Client: How does this 90-residue minibinder sit on its target, dynein assembly factor with WD repeat domains 1?

Target sequence: MDKTCKIWDTAMGKCVGNLRGHDDEILDVVFDFTGQFITLASADSSARVYNAVTHHCICKLDGHAGEILKISFNPQGTKLLTASADKTAKVWDPKSGTCLQTLEGHTDEIFSCAFNYEGDTVITGSKDNTCRIWR

Starting design: GLSDEALTLEVSLLYETRKRGRLTLALQVRMRDGDDERQFNPQVEAEVDRDGNIVRAHLSFPDGQQLPALPESSLRAFAEAIAALFFRRR

Predicted starting complex, target first:
Amino acid sequence: MDKTCKIWDTAMGKCVGNLRGHDDEILDVVFDFTGQFITLASADSSARVYNAVTHHCICKLDGHAGEILKISFNPQGTKLLTASADKTAKVWDPKSGTCLQTLEGHTDEIFSCAFNYEGDTVITGSKDNTCRIWR
Amino acid sequence: GLSDEALTLEVSLLYETRKRGRLTLALQVRMRDGDDERQFNPQVEAEVDRDGNIVRAHLSFPDGQQLPALPESSLRAFAEAIAALFFRRR
């Protein structure tokens, strides 16, 4: 299992960057729509946001008490959403790493999270056999 | 910010079929609004790549059924969340 993420230019077959810092399995890789950020979520309960051009770490998303199982951007690239085994989802500022909101209510691990197309609604899916719609 | 209150949908799988990267889920969805409970039977069709990622998802309802307060622009995100939930249970 990789604890790093390599960025490849598939047209050239060439590694163009490496993203480092996670100590455990990488569970998700997300690029924002605007090309500003790359985010890695891992089983070590953290995520790291990287500059998509320079590949330098911008911030660490730290605060979940369990593995981050899914991460996504809103369509505008201004917010990150994480879903965790700690039964919460969190909304973050990708530029600062600040947790803007914690979504509580699920009674088991959250496997899935996404913003809707407008970016004004969040949907979470949990091992508790529920989906929650947050507006 | 988002509301602290969320609409909670209890989702049960009635049956599924899988054919060549296509997943079809027939679902029972129960929505609780205080003490009231409403039931819906949507179907999700999802395309899954060979790595297990949901590439596309579509939600449909029998005639006359609709999830309240789930606008058209949210249906894809909802369908993807549902498909991911049950795909992981294989």

Consultant: The structures and outcomes here all come from computer prediction, with no laboratory measurement behind them. The binder's first strand pairs with the target's edge strand: Leu7, Leu9 and Val11 make backbone hydrogen bonds to target Ile133, Cys131 and Asn129. Just before that strand, binder Leu2 nestles among target Gln101, Leu103, Val122, Trp134 and Arg135. Alongside, the binder's helix lays Phe78, Ile82 and Leu85 against the target's sheet.

Client: What does Leu2→Lys + Asp4→Ile do to the binder?

Consultant: It scores below the starting design, which remains the baseline. No reliable pose emerges, so the new contacts are unknown. Asp4 only grazes the target, while Leu2 occupies a largely nonpolar patch that may suit a charged lysine poorly.

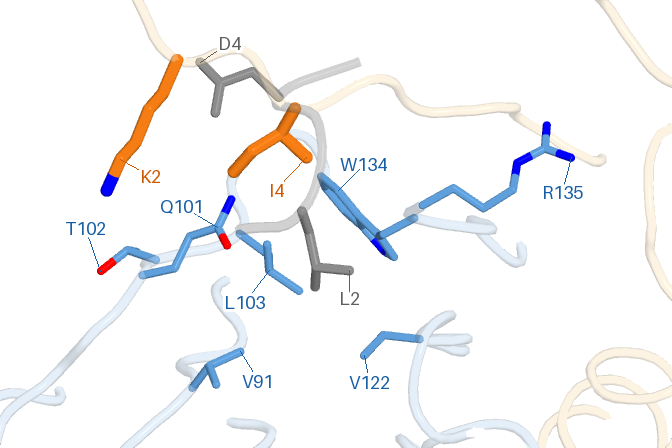
Leu2→Lys + Asp4→Ile, overlaid on the earlier pose near target Gln101, Val122 and Trp134, with old side chains gray, new ones orange and target residues blue. The close-ups each come from a single predicted structure, whose polar contacts are dashed; the discussion ignores those that don't recur across predictions.

Client: And Asp4→Lys + Glu80→Ala?

Consultant: The modelled interaction is about the same, and the baseline stays. Position 4 remains peripheral despite its reversed charge, and position 80 loses only a faint touch on target Ser112.

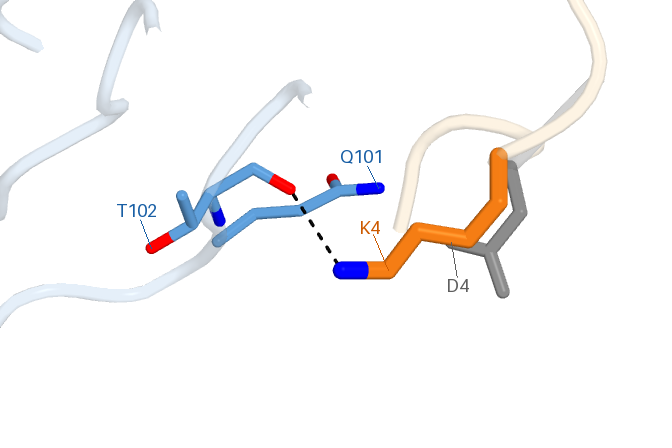
Asp4→Lys beside target Gln101 and Thr102.

Client: What about Leu2→Gly + Arg88→Val?

Consultant: This candidate is expected to be a weaker binder and is dropped. Its placement is uncertain. Arg88 only brushes target Leu69 and Phe111, so removing the well-packed Leu2 side chain is the likelier cause.

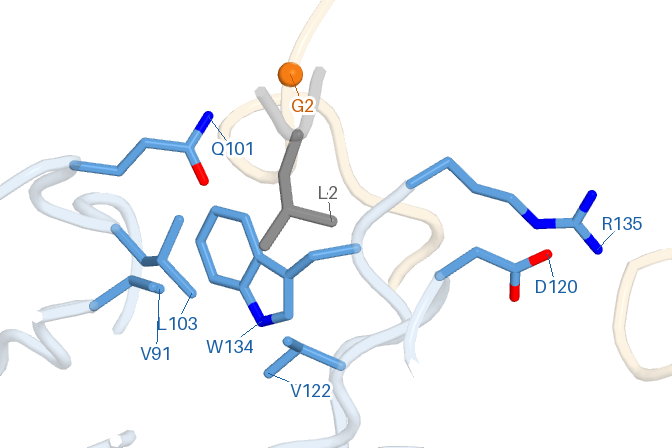
Leu2→Gly among target Gln101, Leu103, Val122 and Trp134.

Client: How does Asp4→Ser + Val11→Ala fare?

Consultant: The modelled interaction gets weaker, so the baseline holds. Again there is no dependable pose. Alanine may give up Val11's contact with target Cys131, and it generally favors strands less than valine does.

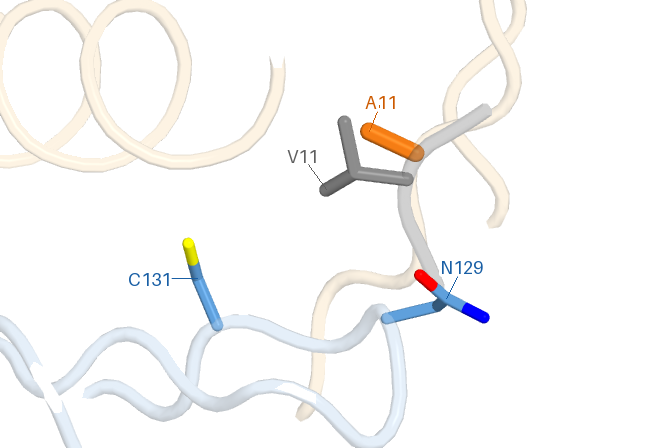
Val11→Ala near target Asn129 and Cys131.

Client: And Ala69→Asn + Ala81→Val?

Consultant: It scores far above the baseline and replaces it. In the helix, Ala81 hardly reaches the target, whereas valine rests against target Ser112, Cys113, Ile123 and Thr124. Binder Leu85 also gains target Ser126. Loop position 69 loses its backbone hydrogen bond to target Arg135, so filling space under the helix seems the better explanation, though the edits arrive together.

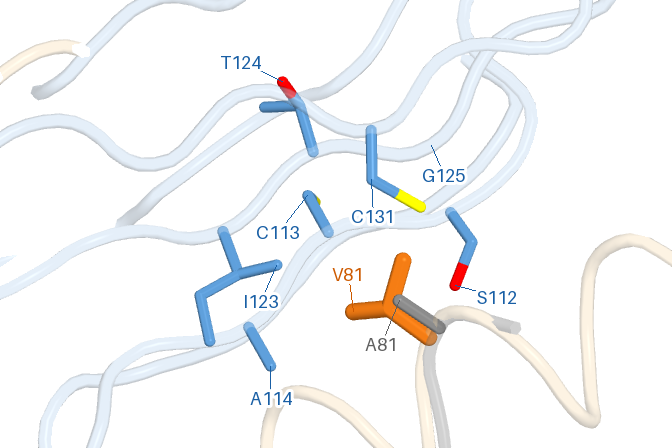
Ala81→Val against target Ser112, Cys113, Ile123 and Thr124.

Client: What comes of Ala6→Pro + Leu9→Ile?

Consultant: The modelled interaction gets stronger, making this the baseline. Pro6 adds target Arg132 to the existing Trp134 contact and may stiffen the approach to the strand. Ile9 keeps the backbone bond to target Cys131 and gains Ile133. Binder Phe78 shifts from target Ile123 to Ile133, while Ile82 loses its packing on target Cys131. Either edit could be responsible.

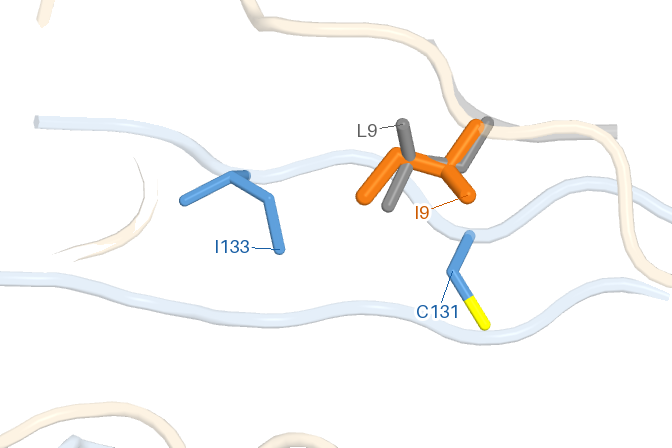
Leu9→Ile beside target Cys131 and Ile133.

Client: How about Leu2→Phe + Ile9→Ala?

Consultant: This is expected to be a stronger binder, and both edits carry forward. Phe2 gives up target Leu103 but adds Val91, Phe115, Asp120 and Thr121, suggesting that an aromatic ring fills the patch more fully. Ala9 keeps its backbone bond, with its side chain now against target Cys131 instead of Ile133. Binder Val11 loses its own contact with that cysteine.

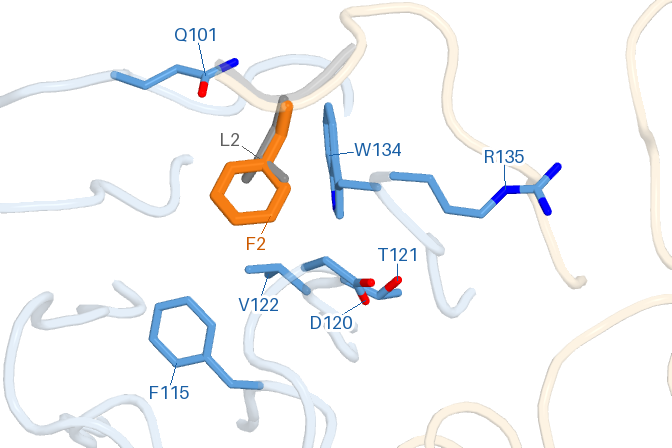
Leu2→Phe among target Phe115, Asp120, Val122 and Trp134.

Client: And Leu7→Gly + Leu70→Ile?

Consultant: It scores far below the baseline and is discarded. Gly7 keeps the backbone bond but loses leucine's packing against target Ile133 and Arg135, while Ile70 only skims Ile133. Both edits uncover the same hydrophobic target residue, which plausibly explains the drop.

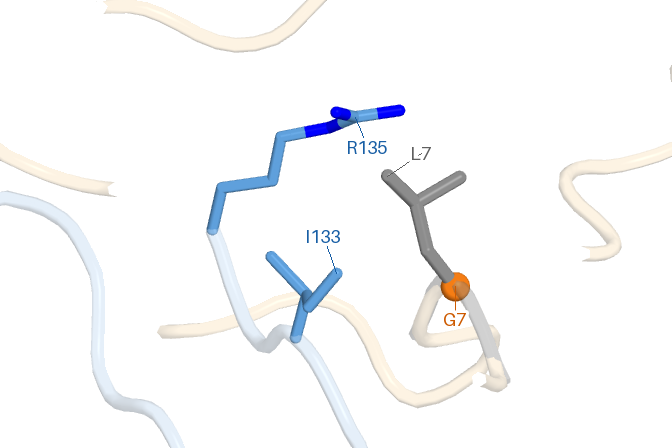
Leu7→Gly next to target Ile133 and Arg135.

Client: What happens with Pro6→His + Val11→Phe?

Consultant: The modelled interaction gets much weaker, so neither edit is kept. The contacts don't explain it: His6 adds a hydrogen bond to target Arg132, and Phe11 spreads over target Asn129, Thr130 and Cys131. Lost rigidity or crowding is possible.

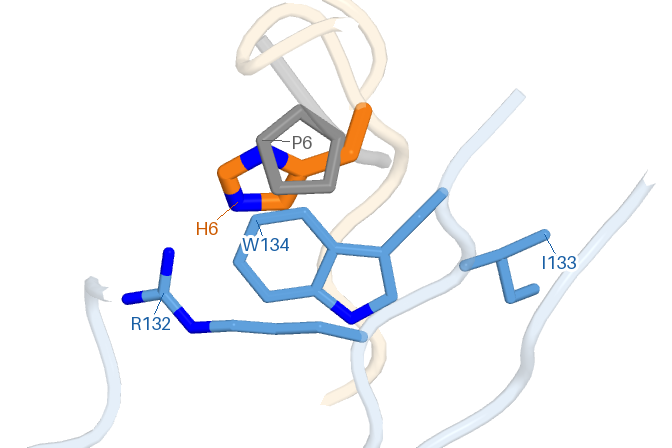
Pro6→His beside target Arg132 and Trp134.

Client: And with Ala9→Gln + Arg88→Gln?

Consultant: Expect a much weaker binder; the baseline stands. Gln88 meets target Phe111, as Arg88 now does. Gln9 retains the backbone bond but loses side-chain contact with target Cys131, so a long polar group may sit badly in this nonpolar spot.

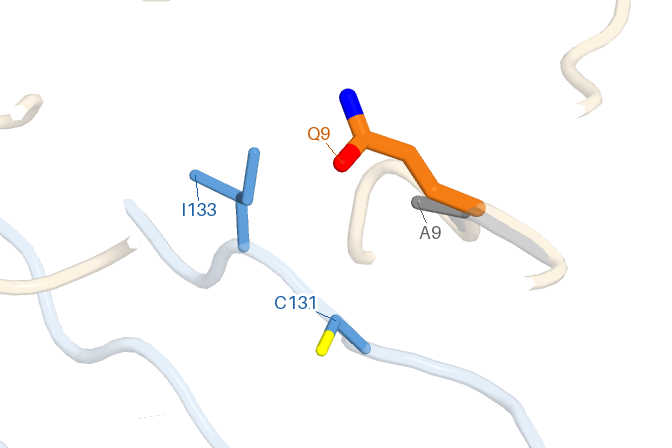
Ala9→Gln near target Cys131 and Ile133.

Client: Where does Ile82→Lys + Arg88→Leu land?

Consultant: It scores far below the baseline and is set aside, with no trustworthy pose. Ile82 now only grazes target Cys131, but lysine there could disturb the binder's own packing. Replacing Arg88 against target Phe111 could also matter.

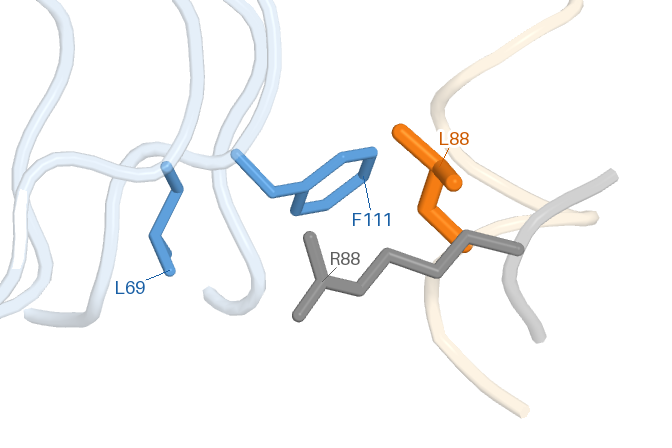
Arg88→Leu near target Leu69 and Phe111.

Client: What about Leu7→Asp + Phe78→Lys?

Consultant: The modelled interaction weakens sharply, leaving the baseline in place. Asp7 forms a salt bridge with target Arg135, but both new charges lie against target Ile133, where hydrophobic side chains sat. Partly burying them probably costs more than the bridge returns. Binder Ser74 and Ala77 also lose target Asn116.

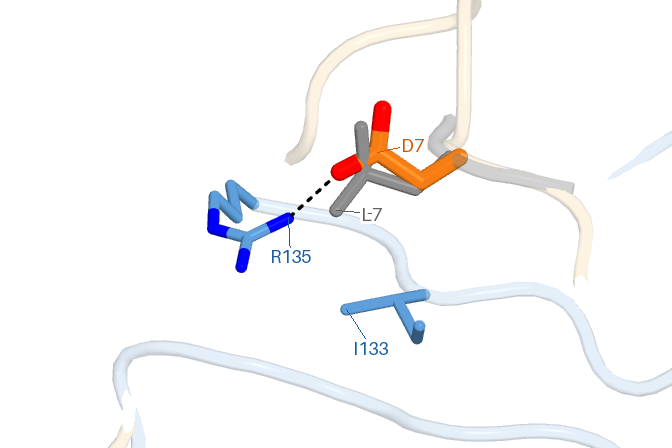
Leu7→Asp beside target Ile133 and Arg135.

Client: And Ser3→Asp + Ala9→Trp?

Consultant: This candidate scores below the baseline and is not kept. Asp3 preserves the backbone bond to target Arg135. Trp9 packs against target Ile133 instead of Cys131, and binder Phe78 loses that isoleucine, as though the large ring displaces it.

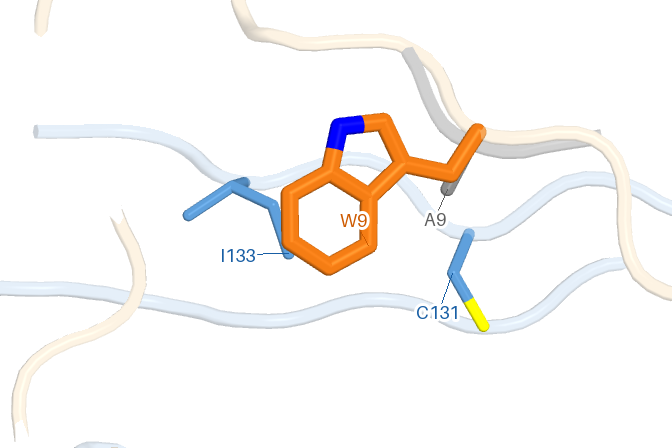
Ala9→Trp beside target Cys131 and Ile133.

Client: How does Ser3→Trp + Ala9→Leu do?

Consultant: It is expected to be a weaker binder, so the baseline continues. Trp3 loses the backbone pairing with target Arg135 and takes over target Val91, Phe115 and Asp120 from binder Phe2. The rings seem to compete for the same site. Leu9 also gives up alanine's packing against target Cys131.

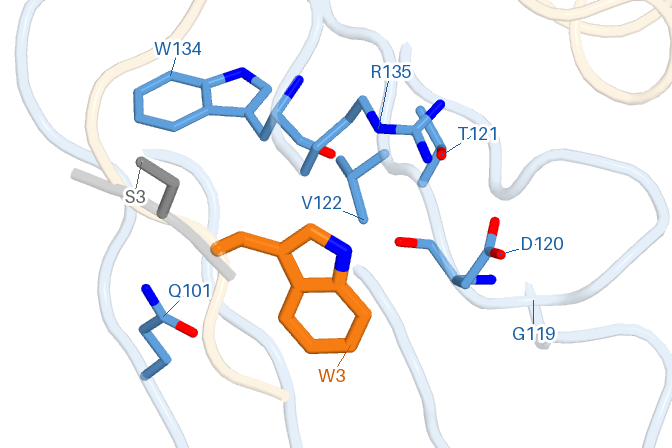
Ser3→Trp among target Gln101, Asp120, Val122 and Trp134.

Client: And Phe2→Trp + Val81→Ala?

Consultant: The modelled interaction gets far weaker, and both edits are dropped. Trp2 keeps most of phenylalanine's neighbors and hydrogen-bonds to the backbone of target Asp120. Ala81 loses the close fit against target Ser112, Cys113, Ile123 and Thr124, making it the likelier culprit.

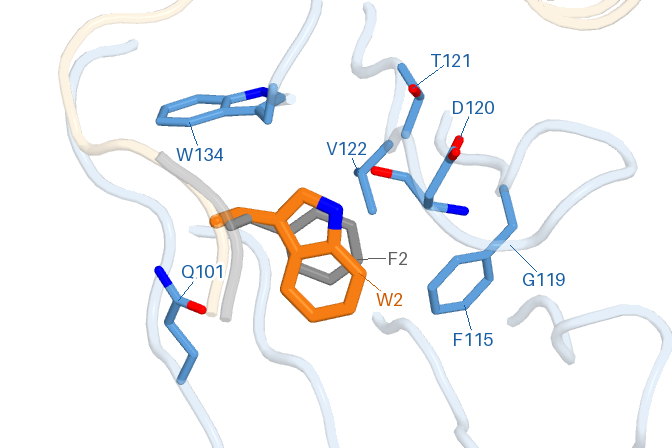
Phe2→Trp among target Phe115, Asp120, Val122 and Trp134.

Client: What does Glu10→Asp + Val11→Ala give?

Consultant: It scores below the baseline, which stays. Position 10 hardly meets the target with either acid. Ala11 loses the backbone bond to target Asn129, suggesting that this end of the strand frays.

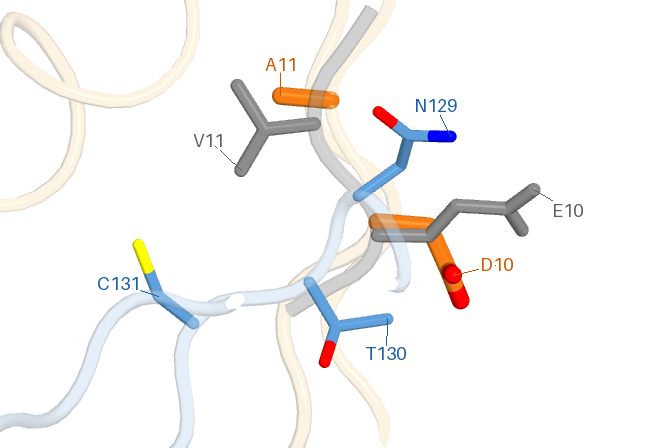
Glu10→Asp + Val11→Ala near target Asn129, Thr130 and Cys131.

Client: How about Ala9→Val + Val81→Ile?

Consultant: A much weaker binder is expected, so it is not adopted. Val9 adds target Ile133, and Ile81 trades target Thr124 for Ala114. Further along, binder Val11, Leu85 and Arg88 lose their hold on target Asn129, Ser126 and Phe111 respectively. The added bulk may pry that end away.

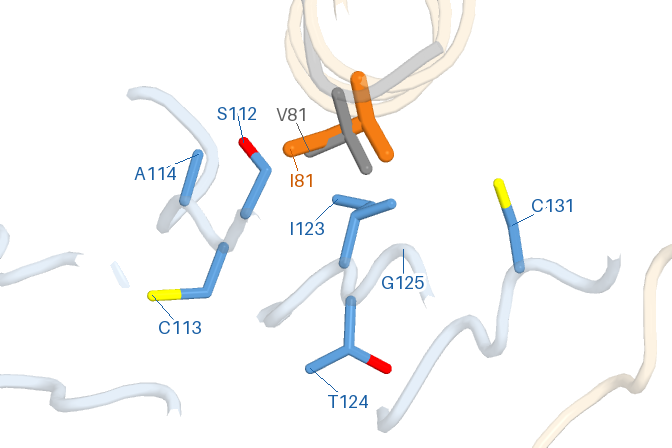
Val81→Ile against target Ser112, Cys113, Ala114 and Ile123.

Client: And Val11→Ala + Leu85→Phe?

Consultant: The modelled interaction gets weaker, and the baseline is retained. Ala11 again loses its backbone bond to target Asn129. Phe85 contacts target Phe111 instead of Ser126, and binder Val81 slips off target Thr124. Either edit may contribute.

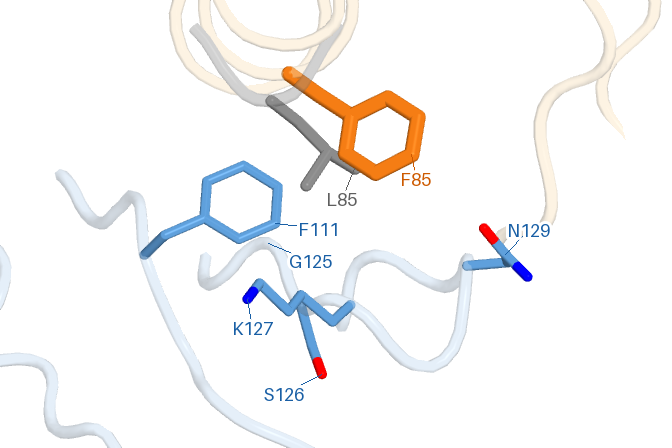
Leu85→Phe near target Phe111 and Ser126.

Client: Which design is best overall?

Consultant: The one carrying Leu2→Phe + Ala6→Pro + Leu9→Ala + Ala69→Asn + Ala81→Val. It scores far above the start, and its interface is predicted with confidence.

Final design: GFSDEPLTAEVSLLYETRKRGRLTLALQVRMRDGDDERQFNPQVEAEVDRDGNIVRAHLSFPDGQQLPNLPESSLRAFAEVIAALFFRRR

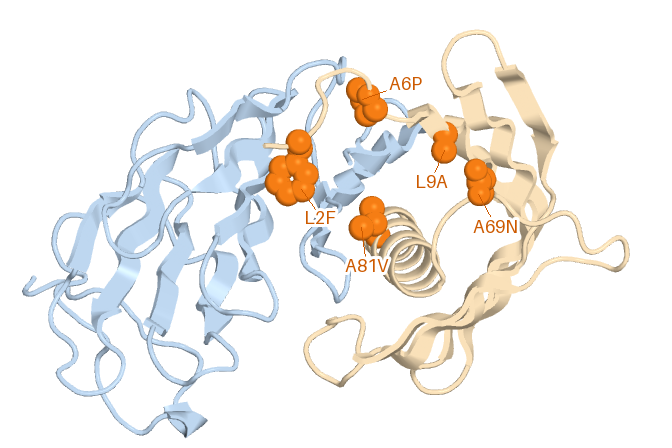
The final complex, with the target pale blue, the binder pale orange and side chains that differ from the start as orange spheres.

Client: So what does this target want from a binder?

Consultant: With edits made in pairs, individual preferences are inferences. The predictions favor a strand whose positions 7, 9 and 11 pair with target Ile133, Cys131 and Asn129, with valine at 11 and a small alanine at 9. Ahead of it, they favor phenylalanine at 2 in the patch around target Val122 and Trp134, serine at 3 and proline at 6.

Target Ile133 appears to want hydrophobic cover from binder Leu7, Leu70 and Phe78. In the helix, valine at 81 seems the best size for the surface around target Cys113 and Ile123, with Leu85 and Arg88 continuing the contact to target Ser126 and Phe111. Binder positions 4 and 80 look tolerant.

The predictions argue against charge or glycine at 2 and 7, charge at 78, a competing ring at 3, alanine at 11, and extra bulk at 9 or 81. An added hydrogen bond or salt bridge does not appear to make up for losing that snug, nonpolar fit.